The starting design is a helical minibinder of 94 residues. It rests its third and fourth helices against the strands and loops of its target, a plasmid stabilization system protein from Moorella thermoacetica.

Target sequence: MNSDYKVVLSSQARKTLAKVDGNTRERLAGAIEGLRKYPPEGDIRALVGRPGQLRCRVGQWRIIFRQNRERCITEIGAILPRGEAYK

Starting design: MREEAVRALFSIVRNAKSADEARRALIALFDKYKDDPAVMAAVQGAYLDAFFGLHFGGLGEGLSEEEQELNDEIPLIFFNLSEDWEEEQERRRQ

Predicted complex (target, then binder):
């Protein structure tokens, strides 16, 4: 139980969680709970160029994160919608 | 070629004045190098190093509200372009 990683959210991640609807927030929070495990649970892929930095897919959402094994911390760097926002 | 691409990336990130400007420039950057996986890995790795440093390493101190909003939007653009590129590479592998 005490081996679960602590979660730290970036400002961008906090803002995104605050503005999504409640159903989406619950899904993302559930996914983040799986990221407190080592190895992390979920639909996980290493990001190109840096294998210790990871992407978790949650429906149309992506959680960009990394884990610090020495400190047992999962750093959530971004929570992003897949798709039209970058057009 | 790798160095040129990484310099172009950071020129865009540092100098863009709006999300629209950043988006157009990043699309052009990805299009220019899309067929060179080693360059694309270098660009994406360099961005990831800077991204986590900005959000957790204290590098974002002193940014105005406008700069902070743009810094929040660029990851949306960059990581979606990266995933588009990854999917295209997977399709090509047969």
């Amino acid at each position: 139980m005490n081996s679960d990683y602590k979660v730290v959210l970036s400002s961008q991640a906090r803002k995104t969680l605050a503005k999504v609807d409640g159903n989406t927030r619950e899904r993302l929070a559930g996914a983040i709970e799986g990221l407190r495990k080592y190895p992390p649970e979920g639909d996980i892929r290493a990001l190109v160029g840096r294998p210790g930095q990871l992407r978790c897919r949650v429906g149309q959402w992506r959680i960009i994160f990394r884990q610090n094994r020495e400190r047992c911390i999962t750093e959530i760097g971004a929570i992003l919608p897949r798709g039209e926002a970058y057009k | 070629m790798r160095e040129e691409a990484v310099r172009a990336l950071f020129s865009i990130v540092r100098n863009a004045k709006s999300a629209d400007e950043a988006r157009r420039a990043l699309i052009a950057l990805f299009d220019k190098y899309k067929d060179d996986p080693a360059v694309m890995a270098a660009v994406q790795g360099a961005y990831l190093d800077a991204f986590f440093g900005l959000h957790f390493g204290g590098l974002g101190e002193g940014l105005s509200e406008e700069e902070q909003e743009l810094n929040d939007e660029i990851p949306l653009i960059f990581f979606n372009l990266s995933e588009d590129w990854e999917e295209e590479q997977e399709r090509r592998r047969q």

Binder helix 3 lays aromatic side chains across the target's strands, while helix 4 runs past an arginine-rich patch and the C-terminal loop. Every binding verdict here rests on computed structures and is itself computed, not measured. Each new design is built on the baseline, the best design so far, and compared with it.

## Design 1

The binder takes Lys32→Arg and His55→Lys. Lys32 has no steady hold on the target, and His55 lies against target Ser10. Is predicted binding stronger or weaker?

Result: Neither; about equal, so the baseline stays. Arg32 also makes no lasting contact, and Lys55 still meets Ser10, suggesting that this contact does not need a ring.

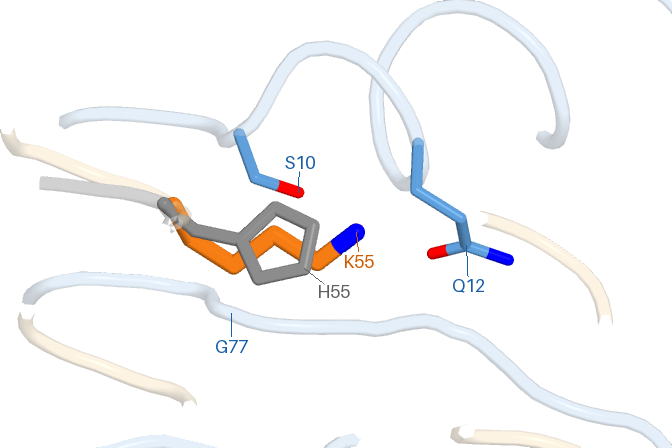
His55→Lys beside target Ser10, Gln12 and Gly77, with the old side chain gray, the new one orange and target residues blue. These views use one predicted model apiece and draw its polar contacts as dashes; the text counts only contacts that most of the models share.

## Design 2

Next come Asp72→Gln and Asp84→Tyr. Binder Asp72 touches target Gln12 and pairs with Lys15; binder Asp84 forms a salt bridge with target Arg82 and a hydrogen bond with Tyr86. Is this change predicted to favour binding?

Result: No, it is unfavourable and is dropped. Gln72 only grazes the target, while Tyr84 leans on target Ala85 and Tyr86. The lost salt bridges probably outweigh that packing.

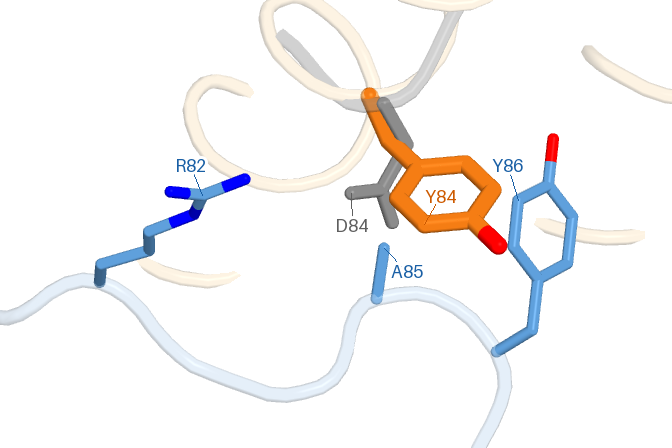
Asp84→Tyr with target Arg82, Ala85 and Tyr86.

## Design 3

Glu83→Gln and Glu87→Gln alter helix 4. Binder Glu83 forms salt bridges with target Arg55, Arg57, Arg62 and Arg82, and binder Glu87 also pairs with Arg82. Is the modelled effect on binding a gain, a loss or neutral?

Result: A large loss, so neither is kept. Gln83 holds only a hydrogen bond to target Arg62, and Gln87 loses touch. Glutamine has nearly the shape of glutamate, so the missing negative charge is the likely cause.

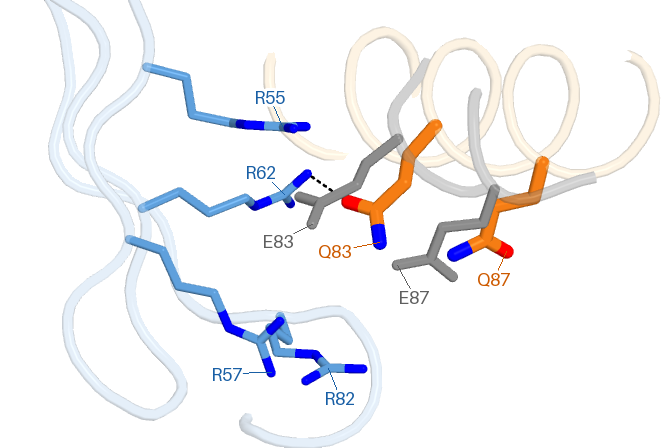
Glu83→Gln and Glu87→Gln with target Arg55, Arg57, Arg62 and Arg82.

## Design 4

Helix 3 receives Gly45→Gln and Leu48→Gln. Binder Gly45 skims the target's Val48–Arg50 loop, and binder Leu48 sits against target Leu47, Arg50 and Gln53. Is this design predicted to be a weaker or stronger partner?

Result: Apparently neither, and the baseline stands. Gln45 reaches target Arg50, while Gln48 touches Leu47 and hydrogen-bonds to the Val48 backbone. These contacts may offset the lost leucine packing.

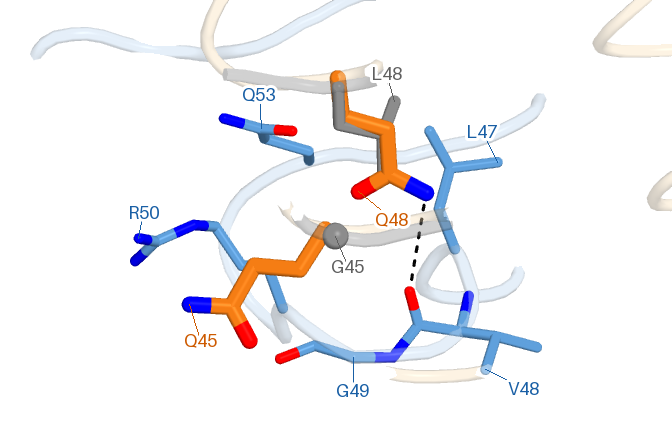
Leu48→Gln and Gly45→Gln along target Leu47 to Arg50 and Gln53.

## Design 5

The mutations are Ile27→Val and Asn80→Phe. Binder Ile27 brushes target Tyr86, and binder Asn80 hydrogen-bonds to target Arg82 and the backbone of Pro81 and Gly83. Which word fits the predicted binding, stronger or weaker?

Result: Much weaker, and both are discarded. Val27 makes no steady contact, and Phe80 rests on target Gly83 and Tyr86 without hydrogen bonds. A phenyl ring cannot satisfy the loop's polar backbone as an amide can, which probably contributes.

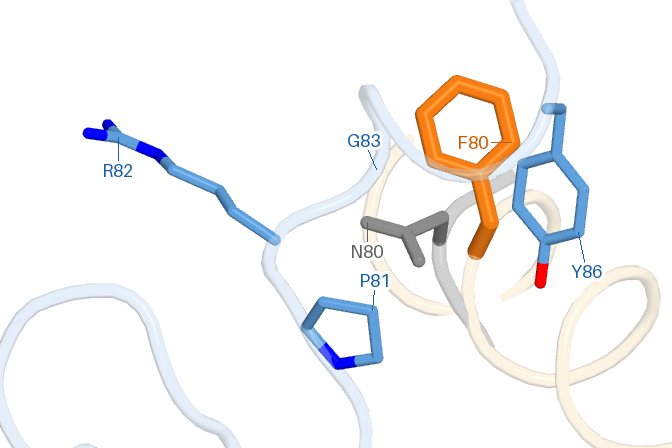
Asn80→Phe with target Pro81, Arg82, Gly83 and Tyr86.

## Design 6

This design combines Phe52→Leu with Glu83→Gln. Binder Phe52 covers target Gln53, Ile64, Phe65 and Arg66, while binder Glu83 engages the arginine patch. Could you say whether the prediction favours this pair?

Result: No, it is strongly unfavourable, and the baseline remains. Leu52 reaches only target Arg66 and Gly77; Gln83 touches target Arg55 and Arg82 without salt bridges. Reduced packing, lost charge or both could be responsible.

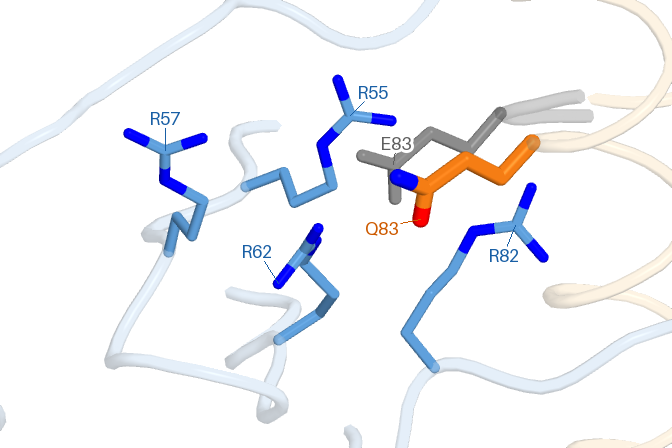
Glu83→Gln among target Arg55, Arg57, Arg62 and Arg82.

## Design 7

Here the binder carries Gly45→Ala and Phe79→His. Gly45 lies just off the target's Val48–Arg50 loop, and Phe79 presses on target Ile64 and Leu80. Does predicted binding count as a gain, a loss or neutral?

Result: Neutral, so neither is adopted. Ala45 meets target Gly49 and Arg50, and His79 preserves the contacts with Ile64 and Leu80. One flat ring seems able to stand in for another.

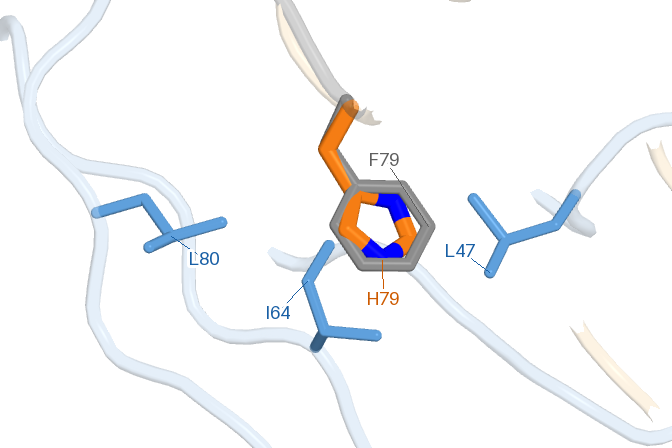
Phe79→His with target Leu47, Ile64 and Leu80.

## Design 8

Asn80→Glu is paired with Glu86→Arg. Binder Asn80 hydrogen-bonds to the target's C-terminal loop, while binder Glu86 touches target Val48 and pairs with Arg55. Should we expect a weaker or stronger partner?

Result: Far weaker, it appears, and the pair is dropped. Glu80 scarcely reaches target Arg82 and Tyr86, and Arg86 brings positive charge close to target Arg45 and Arg55. Lost hydrogen bonds and charge repulsion are both plausible causes.

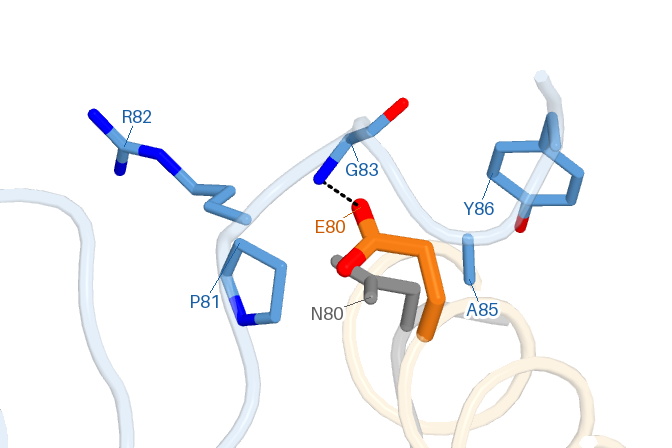
Asn80→Glu beside target Pro81, Arg82, Gly83 and Tyr86.

## Design 9

The binder now has Phe52→Ala and Asp84→Gln. Phe52 spans target Gln53 and Ile64 to Arg66, and Asp84 bonds to target Arg82 and Tyr86. Is computed binding stronger or weaker?

Result: Much weaker, leaving the baseline in place. Ala52 only brushes target Arg66, and Gln84 skims Ala85 to Lys87. The design gives up both a broad aromatic contact and a salt bridge, and either may matter.

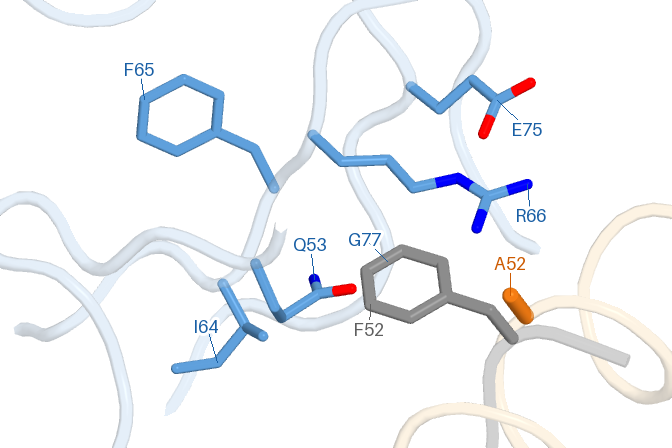
Phe52→Ala with target Gln53, Ile64, Phe65 and Arg66.

## Design 10

The changes are Ile27→Leu and Leu48→Glu. Binder Ile27 grazes target Tyr86, and binder Leu48 contacts target Leu47, Arg50 and Gln53. Are they predicted to be favourable for binding?

Result: No, unfavourable, and they are set aside. Leu27 has no steady contact, while Glu48 hydrogen-bonds to target Gln53 and pairs with Arg55. These bonds do not explain the decline, though stripping water from a charged group may cost more than they return.

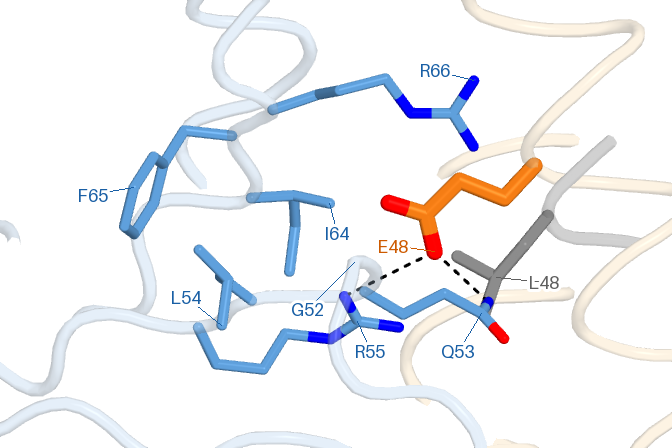
Leu48→Glu with target Gln53, Arg55, Ile64 and Arg66.

## Design 11

Ala46→Ile and Phe52→Ile both fall in helix 3. Binder Ala46 lightly touches target Arg50, and binder Phe52 lies over target Gln53 and Ile64 to Arg66. Is the predicted binding a gain, a loss or neutral?

Result: A large loss, so the baseline holds. Ile46 makes no steady contact, and Ile52 keeps only target Arg66. Every replacement of Phe52 shrinks its footprint and accompanies a steep fall, suggesting the ring matters, although none is tested alone.

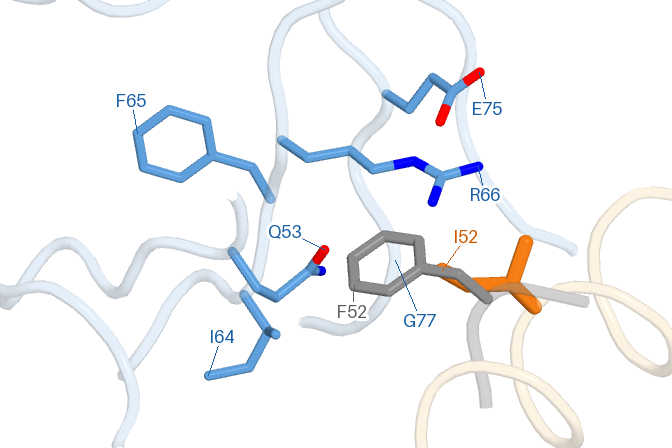
Phe52→Ile with target Gln53, Ile64, Phe65 and Arg66.

## Design 12

This design introduces Leu48→Ser and Ala50→Leu. Binder Leu48 rests on target Leu47, Arg50 and Gln53, while binder Ala50 has no lasting contact. Is it modelled as a weaker or stronger partner?

Result: Stronger, it appears, and it becomes the baseline. Ser48 only grazes the leucine's former partners, and Leu50 stays clear of the target. Nearby, the binder's Gly45 backbone gains a hydrogen bond to target Arg50, binder Asp49 gains one to target Gln53, and binder Phe51 reaches target Ile64. Helix 3 may seat better, but neither mutation can be credited alone.

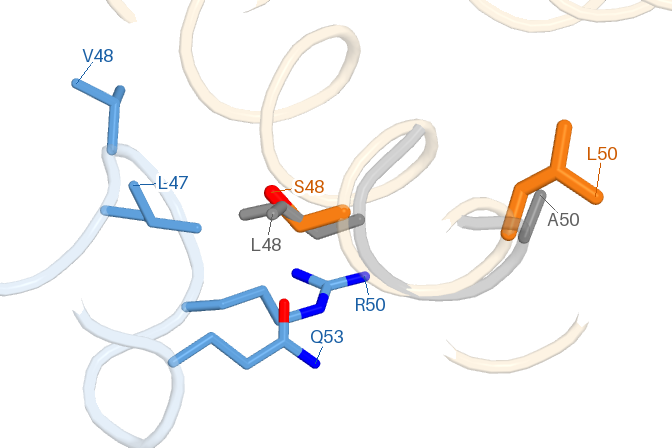
Leu48→Ser and Ala50→Leu with target Leu47, Val48, Arg50 and Gln53.

## Design 13

His55→Lys now comes with Leu76→Glu. Binder His55 touches target Ser10, and binder Leu76 lies on target Leu80 and Pro81. Is predicted binding stronger or weaker?

Result: Stronger, and both join the baseline. Lys55 keeps the Ser10 contact, while Glu76 retains only Pro81. The contacts do not explain the gain; extra negative charge near an arginine-rich surface is one possibility.

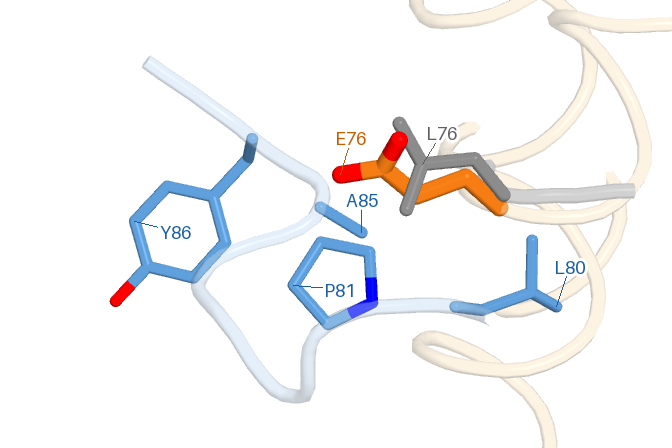
Leu76→Glu with target Leu80, Pro81, Ala85 and Tyr86.

## Design 14

The next pair is Gly45→Asp and Phe79→Met. In the baseline, binder Gly45 hydrogen-bonds through its backbone to target Arg50, and binder Phe79 contacts target Leu47, Ile64 and Leu80. Would you expect this change to favour binding?

Result: No, the prediction is strongly unfavourable, and neither is kept. Asp45 pairs with target Arg50, but binder Asp49 loses its own bridge to that arginine. Met79 leaves target Leu47 and Ile64 for Arg62 and Arg82, keeping Leu80. Trading one salt bridge for another probably cannot repay the lost hydrophobic packing.

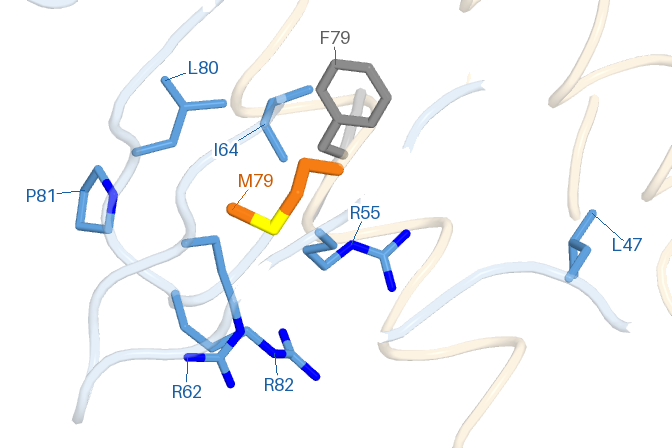
Phe79→Met with target Leu47, Arg62, Ile64, Leu80 and Arg82.

## Design 15

The mutations are Phe51→Tyr and Ser82→Gln. Binder Phe51 sits on target Ile64, Gly77 and Ala78, and binder Ser82 brushes target Val48. Is the computed effect on binding a gain, a loss or neutral?

Result: Neutral, so the baseline is unchanged. Tyr51 hydrogen-bonds to the target's Gly77 backbone but loses Ile64, and Gln82 bonds to the target's Val48 backbone. The new bonds may simply replace ones made with water.

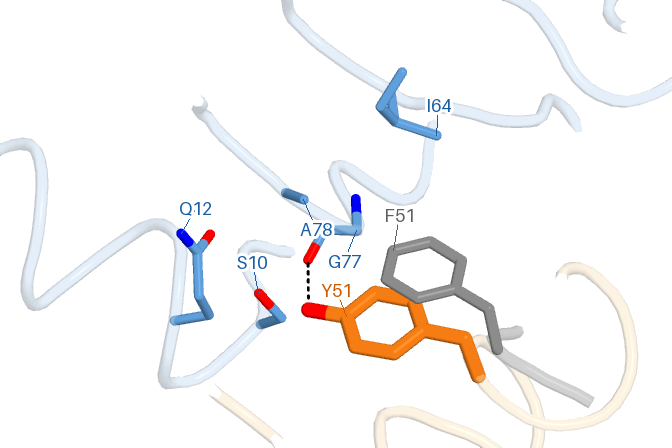
Phe51→Tyr with target Ile64, Gly77 and Ala78.

## Design 16

Gly45→Trp accompanies Phe79→Leu. The backbone of binder Gly45 bonds to target Arg50, and binder Phe79 nestles against target Leu47, Ile64 and Leu80. Is the predicted partner weaker or stronger?

Result: Far weaker, it appears, and both are dropped. Trp45 lies on target Arg50 without the backbone bond. Leu79 keeps target Leu80 but trades Leu47 and Ile64 for Arg55 and Arg62. Like methionine, leucine seems to cover this patch less well than a ring, though tryptophan's bulk may also hurt.

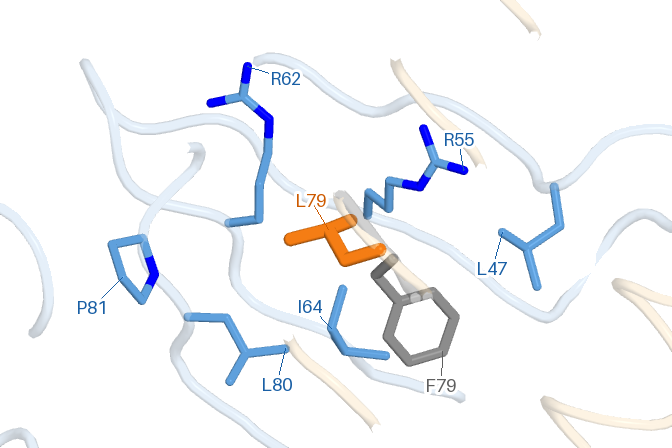
Phe79→Leu with target Leu47, Arg55, Arg62, Ile64 and Leu80.

## Design 17

This design has Met1→Ser and Pro75→Asp. Binder Met1 has no steady target contact, and binder Pro75, in helix 4, skims target Leu80. Which describes the predicted binding, stronger or weaker?

Result: Stronger, and both are carried forward. Ser1 stays away from the target and Asp75 still only skims Leu80, so contacts offer no explanation. Removing a proline may steady the helix, or added negative charge may suit the target.

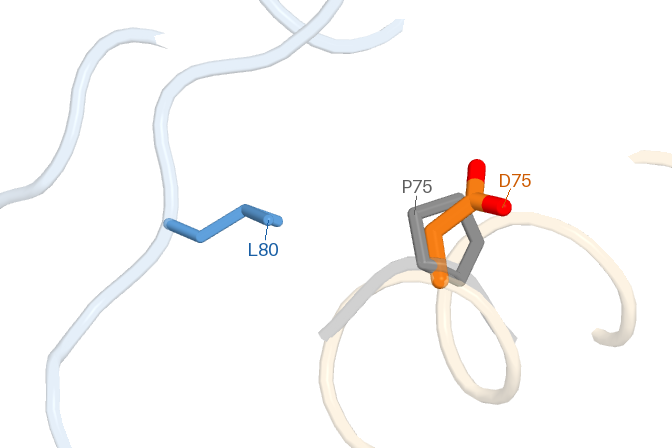
Pro75→Asp beside target Leu80.

## The overall best

Design 17 is the best overall and is predicted to bind far better than the start, with a confidently modelled interface. It carries Met1→Ser, Leu48→Ser, Ala50→Leu, His55→Lys, Pro75→Asp and Leu76→Glu.

Final sequence: SREEAVRALFSIVRNAKSADEARRALIALFDKYKDDPAVMAAVQGAYSDLFFGLKFGGLGEGLSEEEQELNDEIDEIFFNLSEDWEEEQERRRQ

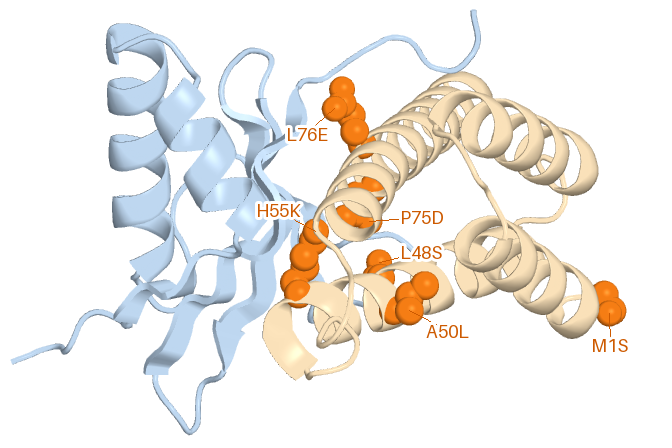
The final complex, with the target pale blue, the binder pale orange and side chains that differ from the start as orange spheres.

## What this target wants

Because mutations come in pairs, the role of any single position is an inference. The predictions favour aromatic rings over the target's strands: binder Phe52 on target Gln53 and Ile64 to Arg66, and binder Phe79 on target Leu47, Ile64 and Leu80. Binder Phe51 and the untested Phe56 extend this surface. Histidine at 79 and tyrosine at 51 appear tolerated.

They also favour binder Asn80 for hydrogen bonds to the target's Pro81–Gly83 loop, and acidic side chains at binder positions 83, 84, 86 and 87 facing target Arg55, Arg62 and Arg82. On helix 3, binder Asp49 pairs with target Arg50, and the best design keeps small residues at 45 and 48.

The predictions disfavour designs that put aliphatic side chains at binder position 52 or 79, replace Asn80, neutralize the acidic cluster or face the arginines with positive charge. A new salt bridge is no guarantee: designs with Glu48 or Asp45 form one and are still predicted to bind worse.